The target is a DUF5655 domain-containing protein from Actinomycetes.

Target sequence: MAQQRPASAESTPEQVFSNSPERLRIYEAVGRALSGAVPATVHTTISQVAFRNRRGFAYVWNPRRHLKTDVPAVLSIVLPRRLESSRFKEIVHPSPGVWMHHLELRTVEDIDDEVAGWLEEAFAAAG

Starting nanobody, numbered sequentially along the chain: QVQLVESGGGLVQAGGSLRLSCAASGRIFSDLAMGWFRQAPGKEREFVAAILLSDGNTYYADSVKGRFTISRDNAKNTVYLQMNSLKPEDTAVYYCAAFILFLDDGLLVIPILYWGQGTQVTVSS

A model of the two together, with the target as the first chain:
């Protein structure tokens, strides 16, 4: 007797970003910046898309699901050090060796060489 | 929009207890966590405790494990921090927060969505 479990519904980036072409273009630009530089893997939950080395190091999420805001997407970058940049909306230190940097993304152009460099450093630190 | 309102702070002698409350106004999605951070003078704000709203799982900083308990009242959208065996080192402003909790290889990754205004806890020797 074999009882099949029903196929699980997996979260998708389309669901995280409410099928918004604007938000998805920004999310996809983060993916392109990473895939050209580092072999990150992707894990999607109901609330965010996680980019991973051995550990997760970058997360893209939809702030409109939680806040009344016009910001299309947020990129959260995990590093073992505090970055010095005014671009971050907020920097949080939830535990020793973990610094979360929240970058509001309004257009694909916000994902520039500086952001790509941060993502490469975060990927390396997450190995 | 969500507003977080803390209450229950005050002055207490070492070894004593306090219970902090955090009431959330507005809609809080079930995929969020609520919890507490604290900031002592001249120090960075540090994590204290969190509870996931979806399943009630709890997380604590090592410095408070066994002494502090976080809990929630599902009906009231309210989170509590029971603080027992208080030490002078627990003196700080305590902030309620609502945030997304990323559980990845045991590491807590916390983007903060909302902060409360804080409530003072002072533990005298």
């Amino acid at each position: 007797m074999a009882q099949q479990r029903p196929a699980s519904a997996e979260s998708t980036p389309e669901q995280v970003f409410s099928n918004s072409p604007e938000r998805l273009r920004i999310y996809e630009a983060v993916g392109r910046a990473l895939s050209g530089a580092v072999p990150a893997t992707v894990h999607t939950t109901i609330s965010q898309v996680a980019f991973r080395n051995r550990r997760g190091f970058a997360y893209v999420w939809n702030p409109r699901r939680h806040l009344k805001t016009d910001v299309p997407a947020v990129l959260s970058i995990v590093l073992p050090r505090r970055l010095e940049s005014s671009r971050f909306k907020e920097i949080v230190h939830p535990s020793p060796g973990v610094w979360m940097h929240h970058l509001e993304l309004r257009t694909v152009e916000d994902i520039d060489d500086e952001v790509a460099g941060w993502l490469e450093e975060a990927f390396a630190a997450a190995g | 929009q969500v507003q977080l309102v803390e209450s229950g702070g005050g002055l207490v002698q070492a070894g004593g207890s306090l219970r902090l409350s955090c009431a959330a106004s507005g809609r809080i999605f079930s995929d969020l966590a609520m919890g507490w951070f604290r900031q002592a003078p001249g120090k960075e704000r540090e994590f204290v405790a969190a509870i996931l709203l979806s399943d009630g799982n709890t997380y604590y900083a090592d410095s408070v494990k066994g002494r502090f308990t976080i809990s929630r009242d599902n009906a009231k959208n309210t989170v509590y921090l029971q603080m027992n065996s208080l030490k002078p080192e627990d003196t700080a402003v305590y902030y309620c927060a609502a945030f997304i909790l990323f559980l990845d290889d045991g590491l807590l990754v916390i983007p903060i969505l909302y902060w409360g205004q804080g409530t003072q806890v002072t533990v005298s020797s």

All structures here are computed, and the binding outcomes are derived from them rather than measured.

## Positions 31 and 111

Problem: Are the binder substitutions aspartate 31 to glutamate (CDR1) and proline 111 to glycine (CDR3) together a gain-of-affinity change?

Solution: Yes, predicted affinity improves. Position 31 trades a salt bridge with target Arg65 for packing against His66. Pro111 rests on target Trp61 and His102, which glycine only grazes. Neither substitution can be credited alone, and both enter the baseline.

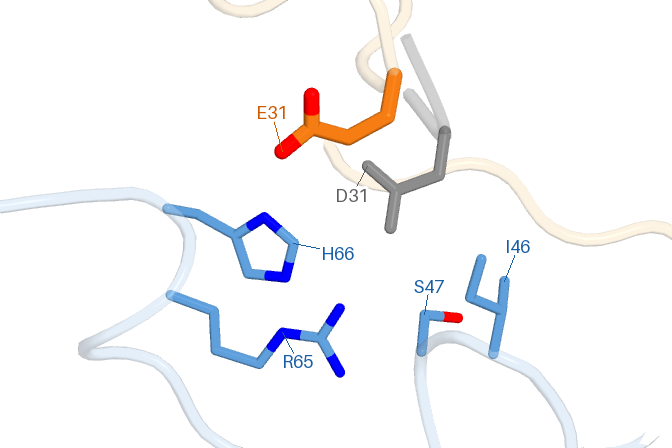
Aspartate 31 to glutamate, with the old side chain gray, the new one orange, and target Ile46, Ser47, Arg65 and His66 blue. Here and below, any dashes link polar atoms that lie close in one sampled model; the description keeps to bonds found in a majority of the models.

## Position 102

Problem: Would phenylalanine 102 to valine, in CDR3, leave the nanobody binding any differently from the baseline?

Solution: Yes, more strongly in the prediction. Phenylalanine lies against target Thr45, Gln48 and Tyr59, while valine just brushes the last two. Binder Glu31 gains a salt bridge with Arg65, so less bulk may let the loops settle better. Val102 joins the baseline.

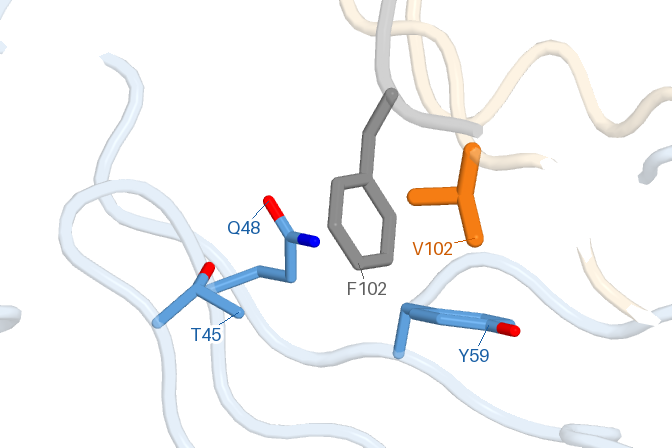
Phenylalanine 102 to valine, beside target Thr45, Gln48 and Tyr59.

## Positions 29 and 104

Problem: Consider phenylalanine 29 to arginine (CDR1) with aspartate 104 to tyrosine (CDR3). Does the pair raise, lower, or preserve binding?

Solution: It lowers predicted binding sharply. Phe29 packs against target Arg65 and His66, whereas arginine brings a like charge near Arg65. Tyr104 meets target His43, giving up aspartate's salt bridge with Arg52 and hydrogen bond to the Gly56 backbone. Either change could be responsible.

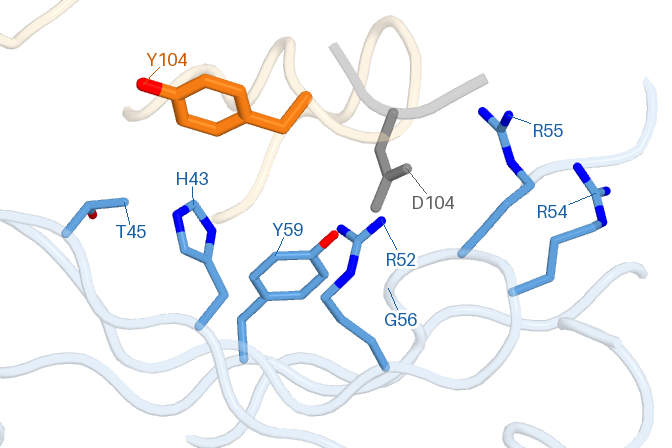
Aspartate 104 to tyrosine, near target His43, Arg52, Arg55 and Gly56.

## Position 102

Problem: Determine whether binding rises after valine 102 to leucine.

Solution: No, predicted binding falls. Leucine reaches target Thr45 and presses on Tyr59, but binder Glu31 loses its salt bridge with Arg65. As with phenylalanine, extra bulk may cost better contacts elsewhere.

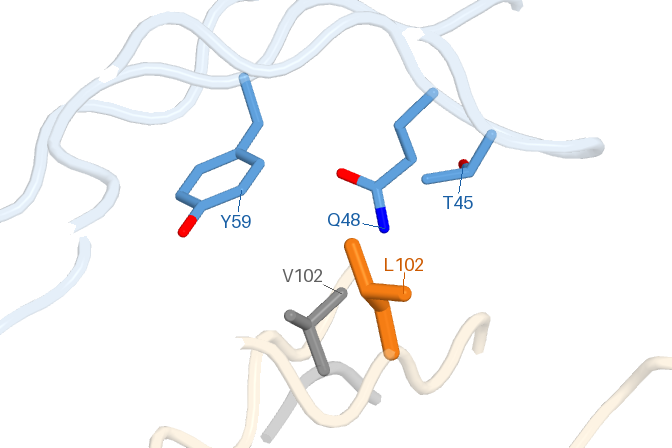
Valine 102 to leucine, beside target Thr45, Gln48 and Tyr59.

## Position 111

Problem: Is glycine 111 to leucine a gain-of-affinity substitution?

Solution: No, it reduces predicted affinity. Leucine packs against target Trp61 where glycine hardly does, but binder Leu108 loses its hold on Tyr59, Val78 and Met100. A side chain here may displace the loop.

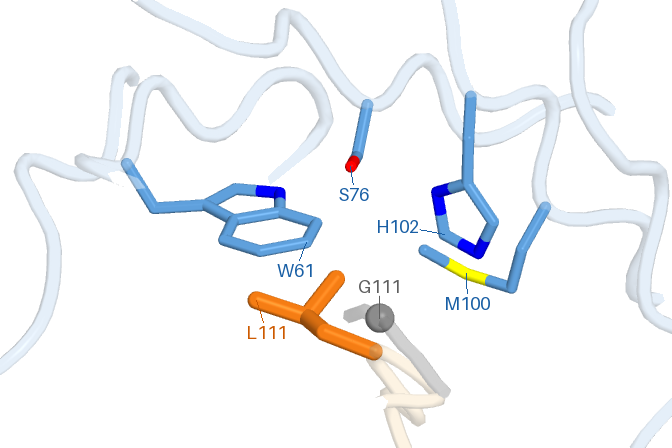
Glycine 111 to leucine, near target Trp61, Ser76, Met100 and His102.

## Position 111

Problem: Would glycine 111 to serine change binding relative to the baseline?

Solution: Yes, modelled binding is much weaker. Serine adds packing on target Trp61 and a hydrogen bond to Ser76, yet binder Leu108 again leaves Tyr59 and Val78. Since even a small side chain does this, the loop may need glycine's backbone freedom.

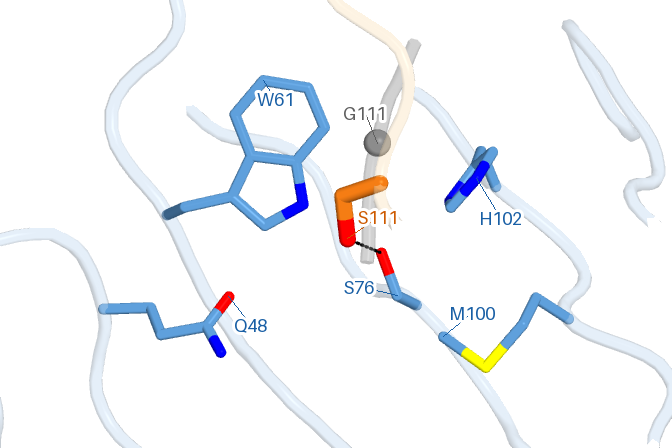
Glycine 111 to serine, near target Trp61, Ser76 and His102.

## Positions 31 and 102

Problem: Consider glutamate 31 to aspartate with valine 102 to serine. Is binding raised, lowered, or preserved?

Solution: Predicted binding is lowered. Asp31 keeps glutamate's contacts with target Ile46 and Arg65, and Ser102 packs on Tyr59. However, binder Asp104 loses its hydrogen bond to Gly56, and Asp105 its salt bridge with Arg54. The cost cannot be assigned to either substitution alone.

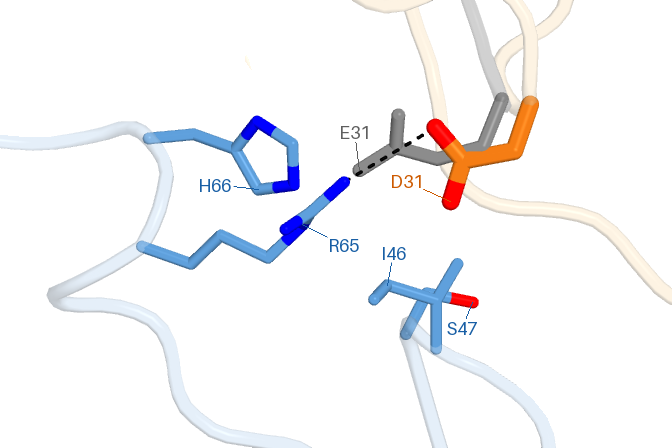
Glutamate 31 to aspartate, near target Ile46, Arg65 and His66.

## Positions 105 and 108

Problem: Determine whether binding rises after aspartate 105 to asparagine and leucine 108 to glycine, both in CDR3.

Solution: No, it is predicted to fall. Asn105 exchanges the salt bridge with target Arg54 for hydrogen bonds to Arg55 and the Gly56 backbone. Gly108 cannot cover target Tyr59, Val78 and Met100 as leucine does. Lost hydrophobic packing is a plausible cause, though it is not isolated.

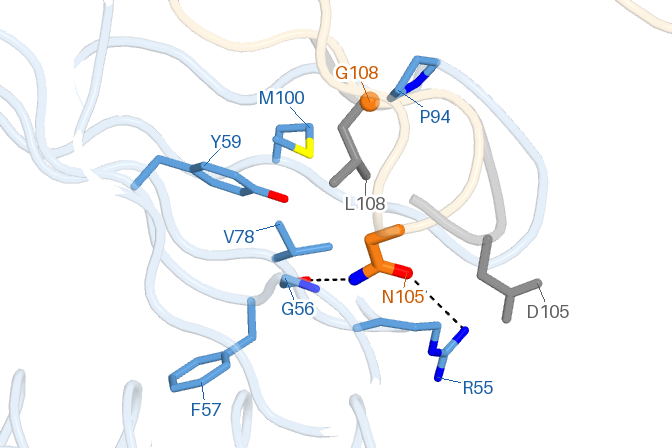
Aspartate 105 to asparagine and leucine 108 to glycine, with the old binder laid onto the new pose, near target Arg55, Gly56, Tyr59, Val78 and Met100.

## Position 113

Problem: Is leucine 113 to aspartate, in CDR3, a gain-of-affinity substitution?

Solution: No, predicted affinity drops steeply. Leucine nestles against target Trp61, His66 and Leu67, a largely nonpolar patch that probably suits a charge poorly. The candidate yields no reliable binding arrangement, so its new contacts are unknown.

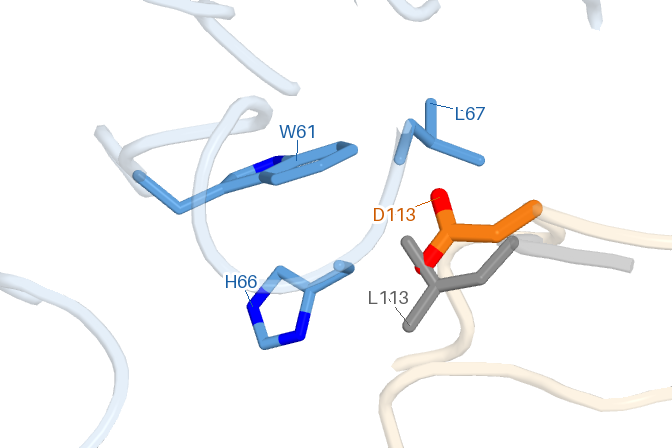
Leucine 113 to aspartate, with target Trp61, His66 and Leu67.

## Position 107

Problem: Would leucine 107 to glutamate, in CDR3, make the nanobody bind any differently?

Solution: Yes, far more weakly in the model. Leucine only skims target Pro94 and Val98. Glutamate lies against Val98, while binder Leu108 loses Tyr59 and Glu31 loses Arg65. A charge beside a nonpolar residue may unsettle the loop.

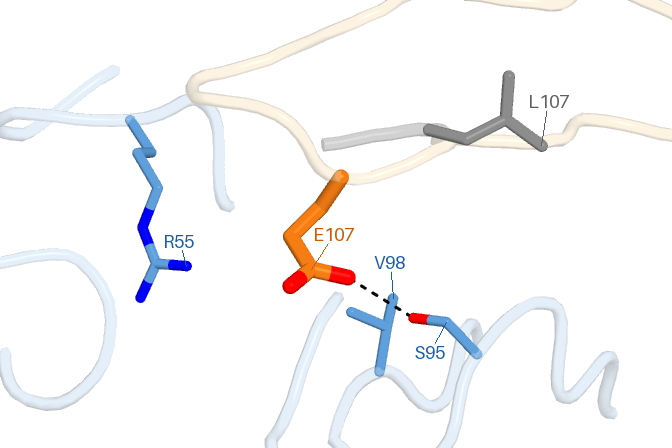
Leucine 107 to glutamate, near target Arg55, Ser95 and Val98.

## Position 105

Problem: Consider aspartate 105 to isoleucine. Does it raise, lower, or preserve binding?

Solution: It greatly lowers predicted binding. Isoleucine packs against target Arg54 and Arg55 without aspartate's salt bridge, and binder Leu108 slips off Val78. A branched, greasy side chain may fit poorly among these arginines.

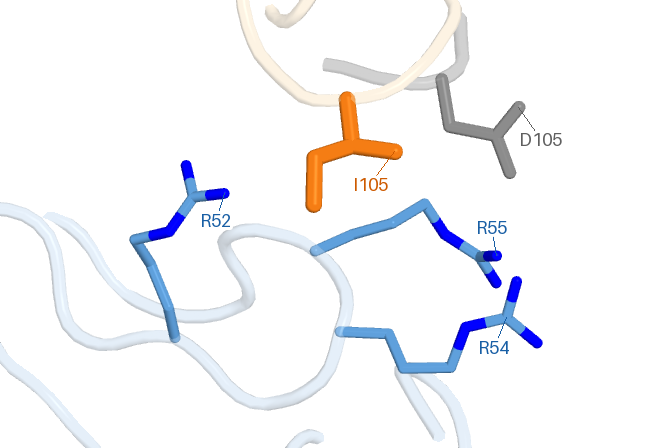
Aspartate 105 to isoleucine, beside target Arg52, Arg54 and Arg55.

## Positions 32 and 110

Problem: Determine whether binding rises after leucine 32 to phenylalanine (CDR1) and isoleucine 110 to leucine (CDR3).

Solution: No, computed binding falls a long way. Position 32 still touches target His66. Leu110 retains backbone hydrogen bonds to target Ser76 and His102 and gains Gln48, but loses both packing and a backbone bond with Trp61. The binder shifts, and either substitution could be the cause.

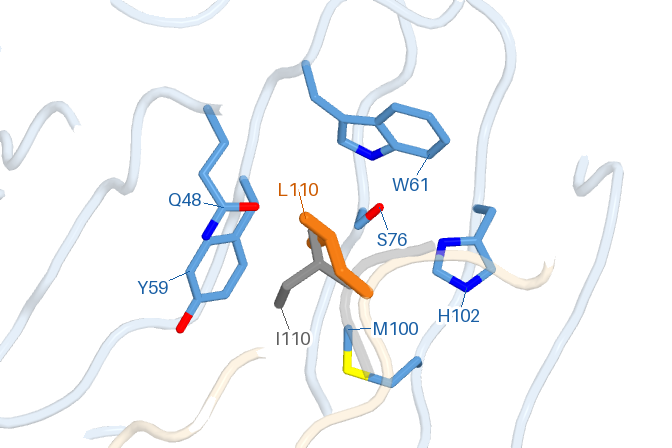
Isoleucine 110 to leucine, among target Gln48, Tyr59, Trp61, Ser76 and His102.

## Position 32

Problem: Is leucine 32 to glutamate a gain-of-affinity substitution?

Solution: Yes, predicted affinity improves. Glutamate keeps leucine's packing against target His66 and adds a hydrogen bond to it, and binder Ile100 also comes to rest on His66. These gains seem to outweigh the contacts lost by binder Phe29 and Glu31. Glu32 enters the baseline.

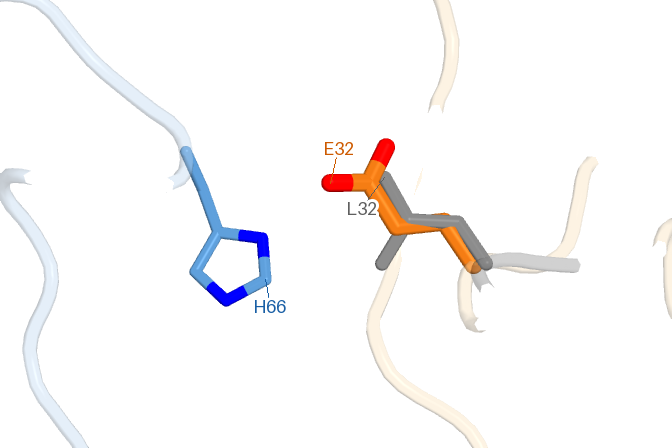
Leucine 32 to glutamate, beside target His66.

## Position 105

Problem: Would aspartate 105 to glycine alter binding compared with the baseline?

Solution: No, predicted binding is essentially the same. Glycine gives up the salt bridge with target Arg54 and most contact with Arg55. The bridge therefore looks dispensable, and isoleucine's penalty more likely reflects its bulk or shape. The baseline keeps aspartate.

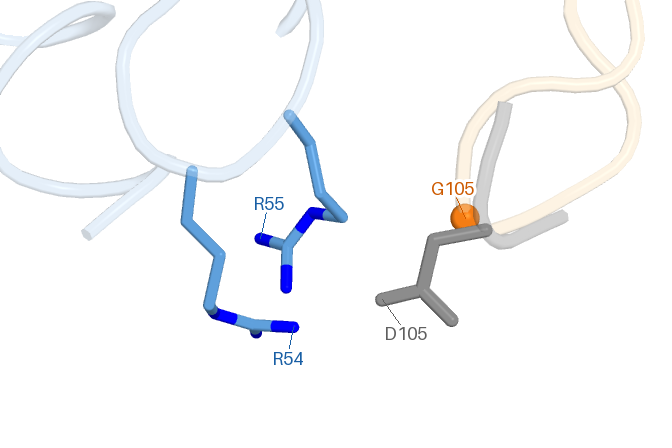
Aspartate 105 to glycine, beside target Arg54 and Arg55.

## Position 100

Problem: Consider isoleucine 100 to leucine, in CDR3. Does it raise, lower, or preserve binding?

Solution: It preserves predicted binding. Both side chains pack against target Trp61 and His66, apparently filling the space about equally well. The baseline keeps isoleucine.

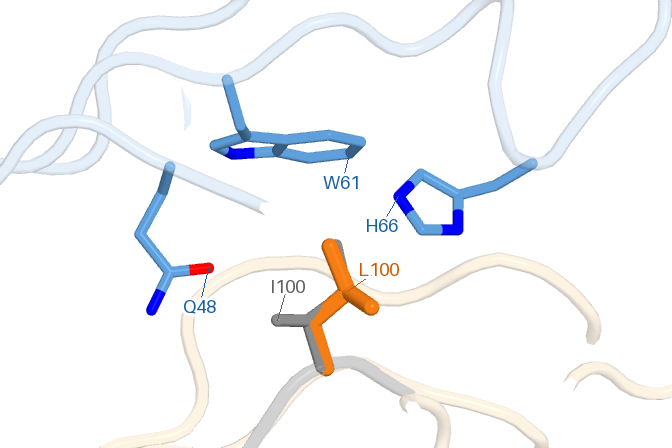
Isoleucine 100 to leucine, near target Gln48, Trp61 and His66.

## Position 100

Problem: Determine whether binding rises after isoleucine 100 to valine.

Solution: No, it falls steeply in the prediction. Valine still meets target Trp61 and His66, but the binder moves, Val102 leaves Tyr59, and Asp104 loses its hydrogen bond to Gly56. One carbon smaller, valine may be too short to hold the loop in place.

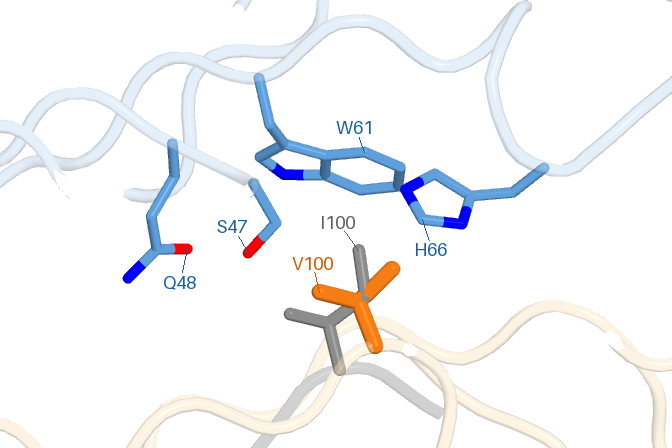
Isoleucine 100 to valine, near target Ser47, Gln48, Trp61 and His66.

## Position 113

Problem: Is leucine 113 to isoleucine a gain-of-affinity substitution?

Solution: No, it greatly reduces predicted affinity. Isoleucine keeps target His66 and Leu67 but misses Trp61, and the binder repositions. Hydrophobicity alone appears insufficient, with leucine's shape needed to reach the tryptophan.

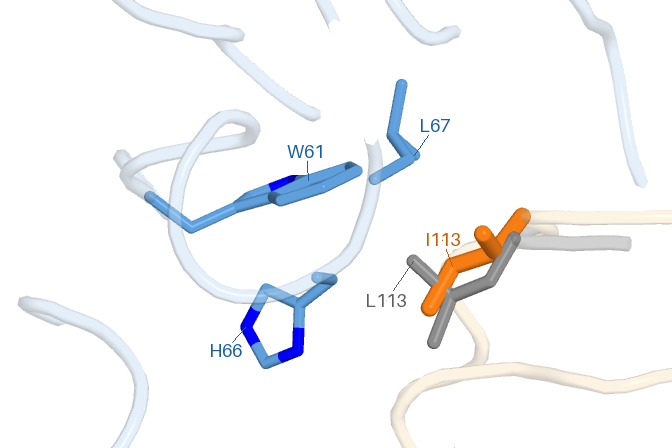
Leucine 113 to isoleucine, beside target Trp61, His66 and Leu67.

## Positions 108 and 113

Problem: Would leucine 108 to proline with leucine 113 to proline leave binding any different from the baseline?

Solution: Yes, it is expected to be far weaker. Pro108 abandons target Tyr59, Val78 and Met100 for Pro94, and Pro113 abandons Trp61, His66 and Leu67 for Glu90. The binder shifts, plausibly through lost packing and a constrained backbone, though the two effects cannot be separated.

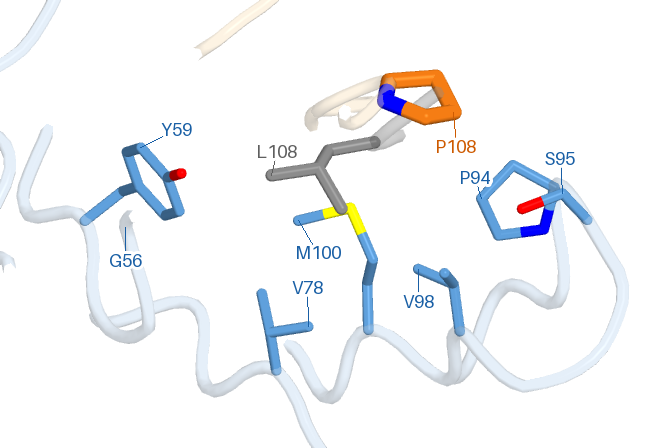
Leucine 108 to proline, near target Tyr59, Val78, Pro94 and Met100.

## What the target wants

The best design carries aspartate 31 to glutamate, leucine 32 to glutamate, phenylalanine 102 to valine and proline 111 to glycine. It is predicted to bind far better than the starting nanobody, with a confidently modelled interface.

Final sequence: QVQLVESGGGLVQAGGSLRLSCAASGRIFSEEAMGWFRQAPGKEREFVAAILLSDGNTYYADSVKGRFTISRDNAKNTVYLQMNSLKPEDTAVYYCAAFILVLDDGLLVIGILYWGQGTQVTVSS

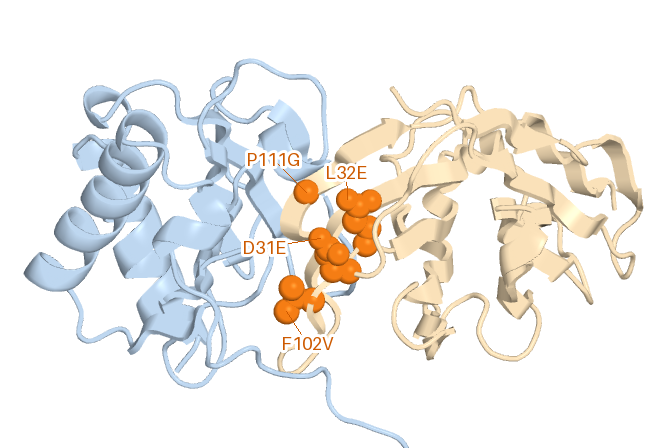
The whole final complex, with the target pale blue, the binder pale orange, and side chains that differ from the start as orange spheres.

The predictions favor a closely fitted, hydrophobic CDR3. Around target Trp61 and His66, they prefer leucine at binder position 113 and isoleucine or leucine at 100. Binder Leu108 covers target Tyr59, Val78 and Met100, while Ile110 packs on Tyr59 and Trp61 and forms backbone hydrogen bonds to Trp61, Ser76 and His102. Both look worth keeping, although each changes only in paired substitutions. Nearby, compact residues fare best: valine at 102 and glycine at 111.

Among polar contacts, the predictions favor binder Glu32 hydrogen bonding to target His66. Binder Asp104 pairs with Arg52 and probably helps, whereas position 105 accepts glycine as readily as aspartate. The unchanged framework contributes too, with Phe37 on target Val92, Phe47 on Pro94, Glu44 paired with Arg82, and Trp115 bonded to Glu90.

The predictions disfavor negative charge at binder positions 107 and 113, isoleucine at 105 or 113, valine at 100, and extra bulk at 102 or 111. A new local contact is a poor bargain when it appears to pull the rest of the loop off the target.